Q: What is the target, and where does the binder sit on it?

A: It is methylglyoxal synthase from a Marinimicrobia bacterium. The binder, a nanobody, sits against a mostly helical patch with an adjoining loop. All structures and outcomes here are computed, and none comes from an experiment.

Q: The target sequence is MNNKKSLALVAHNNKKIDMVQFCVEHYKKLKNYELFATDGTADAIRKVCPTLKINRIGHGPDGGDVHISYNILEDKFDALLFFIDTQTAHGHEHDIQTLIRTCATKNIPFALNTSTARIVIDGLKQALPK

The starting nanobody is QVQLVESGGGLVQPGRSLRLSCAASGYVAGFAPRAWYRQAPGKQRELVASIDLDDKTKYADSVKGRFTISRDNGKNTVYLQMNSLKPEDTAVYYCNVYSGIYWGQGTQVTVSS

In silico complex, binder last:
Amino acid sequence: MNNKKSLALVAHNNKKIDMVQFCVEHYKKLKNYELFATDGTADAIRKVCPTLKINRIGHGPDGGDVHISYNILEDKFDALLFFIDTQTAHGHEHDIQTLIRTCATKNIPFALNTSTARIVIDGLKQALPK
Amino acid sequence: QVQLVESGGGLVQPGRSLRLSCAASGYVAGFAPRAWYRQAPGKQRELVASIDLDDKTKYADSVKGRFTISRDNGKNTVYLQMNSLKPEDTAVYYCNVYSGIYWGQGTQVTVSS
Repeated sequence: MNNKKSLALVAHNNKKIDMVQFCVEHYKKLKNYELFATDGTADAIRKVCPTLKINRIGHGPDGGDVHISYNILEDKFDALLFFIDTQTAHGHEHDIQTLIRTCATKNIPFALNTSTARIVIDGLKQALPK
Repeated sequence: QVQLVESGGGLVQPGRSLRLSCAASGYVAGFAPRAWYRQAPGKQRELVASIDLDDKTKYADSVKGRFTISRDNGKNTVYLQMNSLKPEDTAVYYCNVYSGIYWGQGTQVTVSS
């Protein structure tokens, strides 16, 4: 049925352009993934890459980190790309620690920057190679 | 940060040609979406031409057959070839990248006798 690997995409506000640039650069590879993103990240990507199908995660004021952690625990994602803001510490450390711990618990790869994200998407093999 | 610099504008007579260039000063993915807009005095900014991630182009009806958008991914530059210029093409021309995330400052094109 669905043989695509699933990626969760999250970026802090000042890293959303980095995520957009990553999605543009790796556009053809990303079309082979089932993509999930928080509302703000999905909006930023869709503005530039309208042909990428992105399933939304996270509604309401608690944001997508709770929904992302829940879906990781339910084995919904094969990897997490979470571009973090290292210059603004307010409110971000809890989100980062929660997602990192959840990924470690479920033994899934994750990337906090574009360099690692490239390694992840190149190394995470598709179920139906083309 | 990406900065866009348009060039190639100027004053030309009707029927002549100009080629606009828009060079990016920072990293831009080679097939990032690019577009040209224009704004005449007293009018709203309007799309002139665009080229998307899949190299599909779109043109305003008023410029079809006369204007051609292209890009050189190796030089991080997008072009607008403007042939058979008319006085109604007079405007400030702006480029953008990533569907409006970055905009240039604009270059003036004036078509008059």

How do they meet?

A: Numbering runs sequentially along each chain, without an antibody scheme. The nanobody's CDR1 reaches target V24, E25 and V48, and its CDR2 meets V24, Y27 and C49. CDR3 covers target I17, Q21, V24, K47 and V48. Edits always refer to the binder, and each mutant is compared with the working design, the best so far.

Q: True or false: P33I, D54G, S99R and I101F together would boost predicted affinity.

A: False; it drops sharply. Originally, binder P33 rests on target V48, D54 hydrogen-bonds to target Y27, S99 bonds to the backbone of target K47, and I101 touches target I17. The mutant has no reliable pose, so its contacts are unknown and no single edit can be blamed.

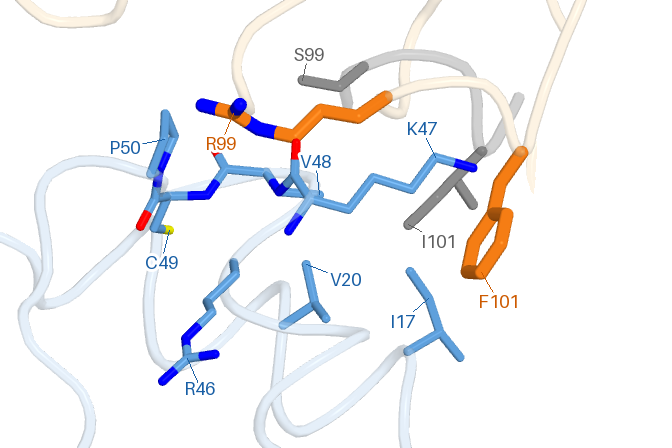
S99R and I101F are laid onto the earlier pose near target I17, K47 and V48, with old side chains gray, new ones orange and target residues blue. Here and below, any dashes link polar atoms that lie close in one sampled model; a bond that most other predictions lack is treated as absent in the text.

Q: Identify the impact of F31Y, Y98R, S99V and G100N on predicted binding strength.

A: It decreases greatly, and the mutant cannot be placed with confidence. Binder F31 and G100 make little contact beforehand, but Y98 lies across target Q21, V24 and V48. Putting a charge against those valines may be costly, as may losing the S99 hydroxyl.

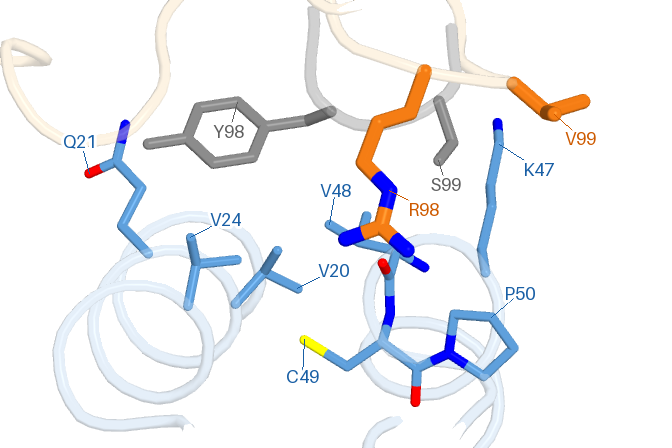
Y98R and S99V are overlaid on the earlier pose beside target Q21, V24, K47 and V48.

Q: Does F31P weaken or strengthen binding?

A: It strengthens predicted binding. In CDR1, phenylalanine only grazes target V24 and Y27, whereas proline settles against V24. Its compact nonpolar ring suits a valine and may also steady the loop. This mutant becomes the working design.

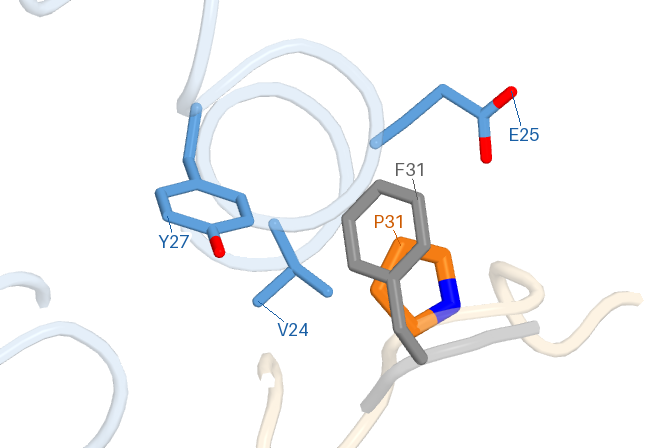
F31P is shown with target V24, E25 and Y27.

Q: Would L53M likely compromise the binder's hold?

A: Unlikely; the modelled hold stays about the same. Leucine and methionine both nestle against target V24, Y27 and C49, so this CDR2 position seems to accept either nonpolar chain. The working design keeps leucine.

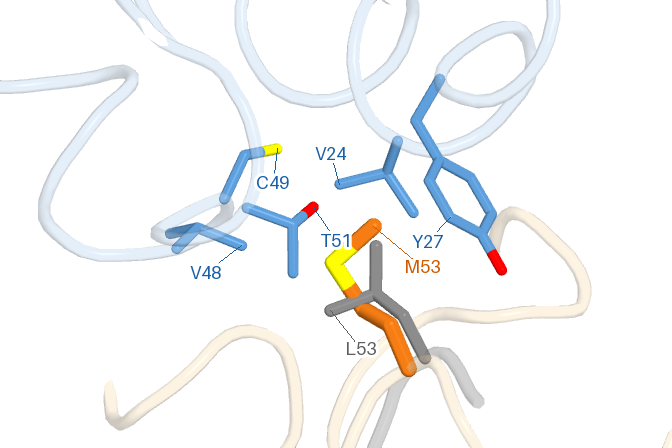
L53M is shown among target V24, Y27 and C49.

Q: Is the D54K mutant predicted to be the better binder?

A: No, it is predicted worse. The CDR2 aspartate hydrogen-bonds to target Y27. Lysine gives up that bond and brings a positive charge near target K31, which probably adds repulsion. D54 stays.

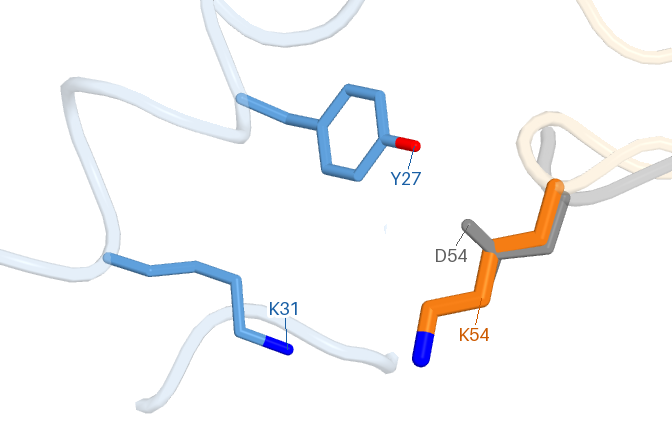
D54K is shown beside target Y27 and K31.

Q: True or false: L53Y, D54Y and S99D would raise affinity.

A: False; predicted affinity falls steeply, with no dependable pose. Two bulky rings replace the leucine against target V24, Y27 and C49 and the aspartate bonded to Y27. A charge also replaces the serine beside target V48. Crowding or a poorly accommodated charge could be responsible.

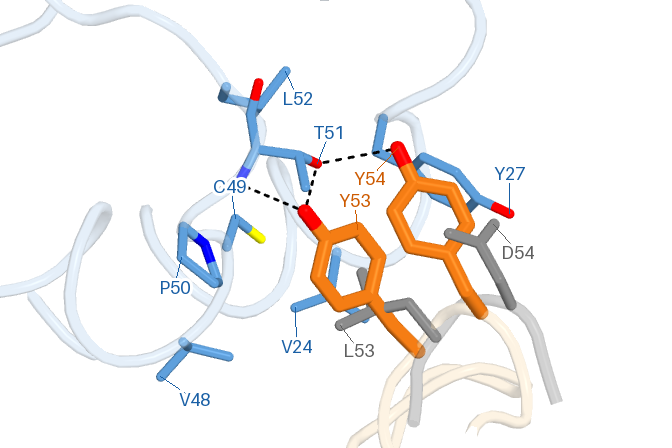
L53Y and D54Y are shown near target V24, Y27, C49 and T51.

Q: What impact do Y27W, A32L, L53M and Y98N have?

A: Computed binding strength decreases greatly, and the placement is uncertain. The edits remove binder Y27, which hydrogen-bonds to target E25, enlarge A32 at the edge of target V24, and take away the broad Y98 ring. L53M is neutral alone, so suspicion falls on the other edits.

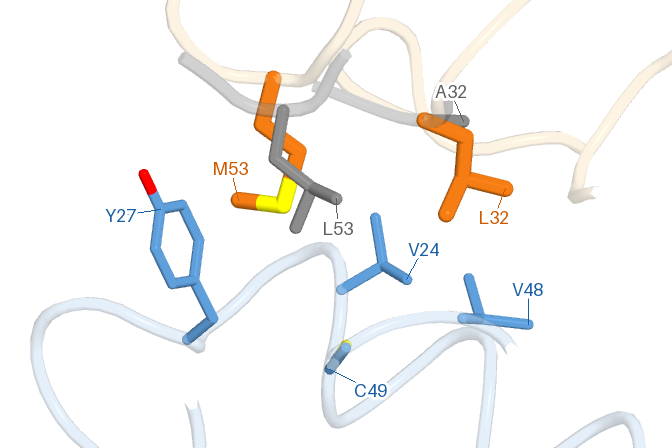
L53M and A32L are laid onto the earlier pose near target V24, Y27 and C49.

Q: Do P33R, D54A and I101V weaken or strengthen binding?

A: They weaken it severely in the prediction, leaving no trustworthy pose. Arginine puts a charge where proline meets target V48, alanine cannot keep the bond to target Y27, and valine shortens the chain touching target I17. Their separate effects are unknown.

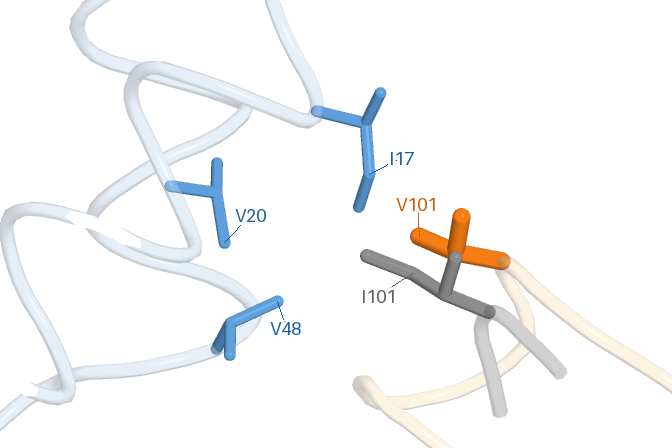
I101V is shown with target I17, V20 and V48.

Q: Would D54W likely compromise the hold?

A: Yes, the predicted hold loosens. Tryptophan lies against target Y27, K31 and T51 and hydrogen-bonds to T51, but the bond to Y27 is gone. Wider contact does not help here. Taken with D54K, this suggests that the aspartate's bond, or its negative charge near target K31, is worth more.

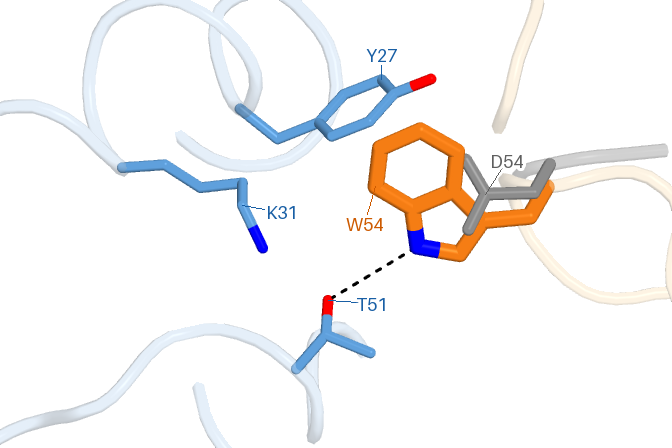
D54W is shown with target Y27, K31 and T51.

Q: Is the mutant with A29S, P31Y, S99G and I101Y predicted to be the better binder?

A: Yes, it is predicted better. Binder A29 touches target V24 and E25, whereas serine leaves V24 and adds a hydrogen bond to E25. Binder Y31 extends proline's contact with target V24 to E25, Y27 and K28. In CDR3, Y101 keeps target I17 and adds V20, while G99 only brushes target K47 and V48. Binder P33 also gains contact with target V24.

The new bond and broader aromatic coverage plausibly explain the gain, though no edit is isolated. All four enter the working design.

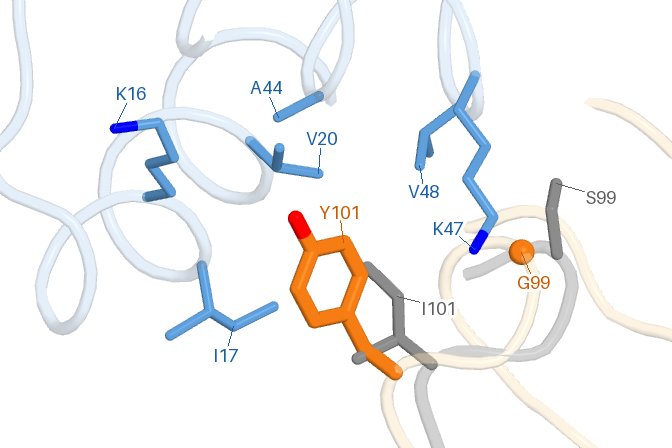
I101Y and S99G are shown near target I17, V20, K47 and V48.

Q: True or false: S29Q, A32I, Y98W and G99K would boost affinity.

A: False; predicted affinity goes far down, and no convincing pose emerges. Every side chain grows, including the serine bonded to target E25 and the tyrosine on target Q21 and V24. Crowding is plausible, and the new lysine might be repelled by target K47.

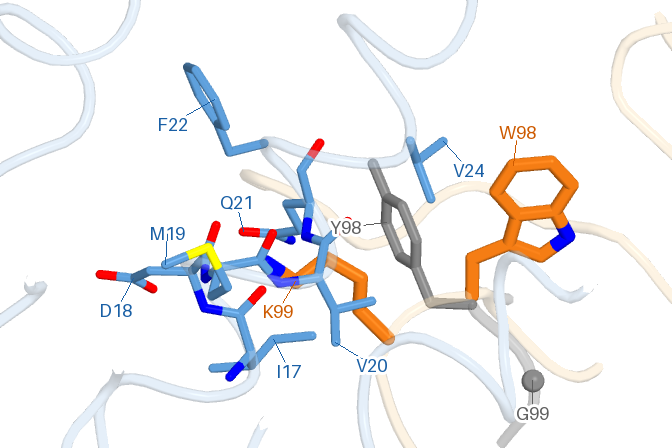
Y98W and G99K are overlaid on the earlier pose near target I17, V20, Q21 and V24.

Q: Identify the impact of L53M, G99S and Y102F.

A: Predicted binding strength increases. The restored serine sits against target K47 and V48, which glycine hardly reaches. Methionine keeps leucine's partners, and F102 touches target I17 as tyrosine does, while binder P33 loses target V24. L53M alone makes no difference in the earlier design, so the CDR3 edits may matter more, but that is an inference. All three are carried forward.

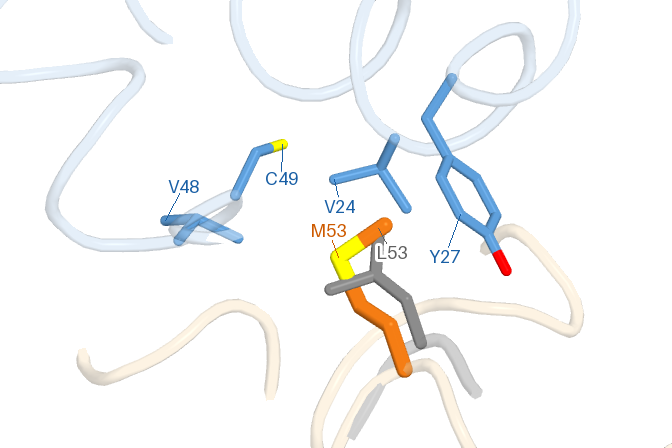
L53M is shown against target V24, Y27, V48 and C49.

Q: Do S29N, P33Q, Y98W and S99G weaken or strengthen binding?

A: They greatly weaken predicted binding, and the pose is unresolved. They alter the serine bonded to target E25 and the residues at 33, 98 and 99 that surround target V48. Glycine at 99 appears in an earlier improvement, so it is unlikely to be the whole explanation.

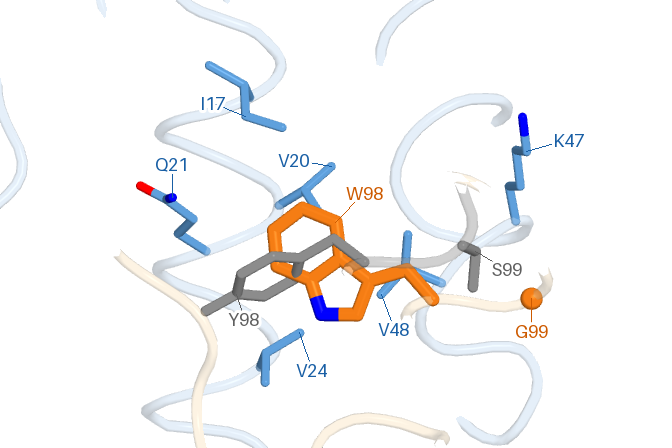
Y98W and S99G are shown near target Q21, V24, K47 and V48.

Q: Would D54S, Y101N and F102W likely compromise the hold?

A: Yes, the modelled hold is far weaker. Serine loses the bond to target Y27 and finds no steady partner. Asparagine keeps target I17 but loses the tyrosine's contact with V20 and V48. Tryptophan retains target I17 and adds Q21, which apparently cannot offset those losses.

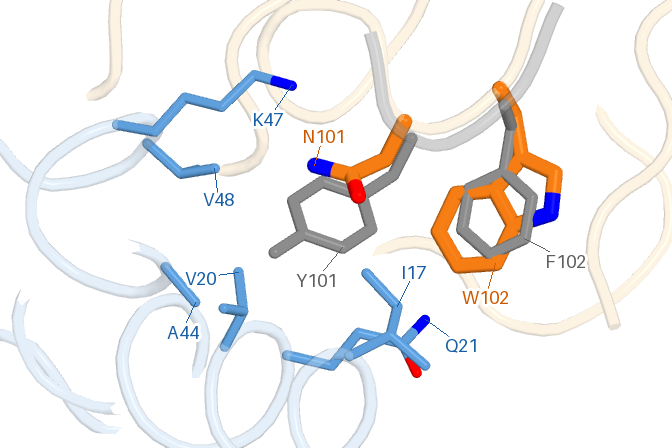
Y101N and F102W are shown near target I17, V20, Q21 and V48.

Q: Is the mutant with Y27F, Y31W, Y98S and S99G predicted to be the better binder?

A: No, it is predicted far worse, with no credible placement. Phenylalanine lacks the hydroxyl that binder Y27 can offer target E25, and tryptophan enlarges the ring beside target E25, Y27 and K28. The CDR3 edits strip away bulk that meets target Q21, V24, K47 and V48. Any of these could contribute.

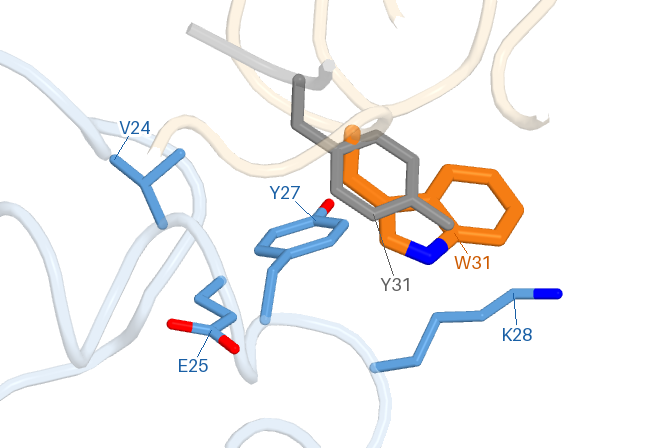
Y31W is shown with target V24, E25, Y27 and K28.

Q: Which design is best overall?

A: The working design carrying A29S, F31Y, L53M, I101Y and Y102F relative to the start. It is predicted to bind far better than the starting nanobody, with moderate confidence in its interface.

Its sequence is QVQLVESGGGLVQPGRSLRLSCAASGYVSGYAPRAWYRQAPGKQRELVASIDMDDKTKYADSVKGRFTISRDNGKNTVYLQMNSLKPEDTAVYYCNVYSGYFWGQGTQVTVSS

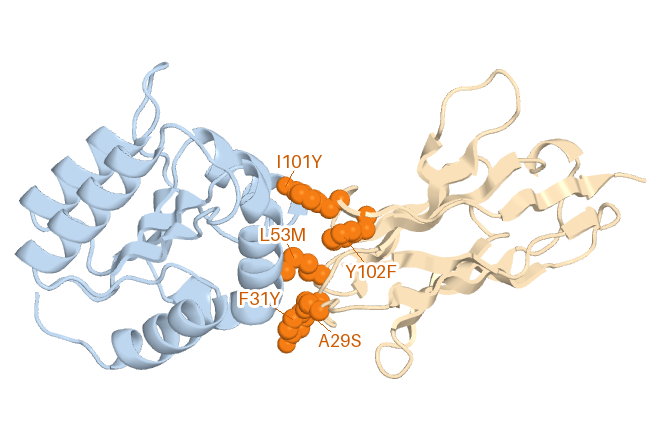
The final complex has the target in pale blue and the binder in pale orange, with side chains that differ from the start as orange spheres.

Q: What does this target want from a binder?

A: The predictions favor nonpolar and aromatic cover over target I17, V20, V24 and V48, with hydrogen bonds alongside. In CDR1, that means binder Y27 and S29 bonding to target E25, Y31 lying along target E25, Y27 and K28, and P33 on target V48. CDR2 favors methionine or leucine at 53 and aspartate at 54, bonded to target Y27. CDR3 favors Y98 across target Q21, V24 and V48, a small serine at 99, and aromatic rings at 101 and 102 against target I17.

The clearest thing to avoid is replacing binder D54 with a positive or bulky residue. Every mutant that changes binder Y27, A32, P33 or Y98 is also predicted far worse, though always with other edits present, so the case for preserving each of them is less certain.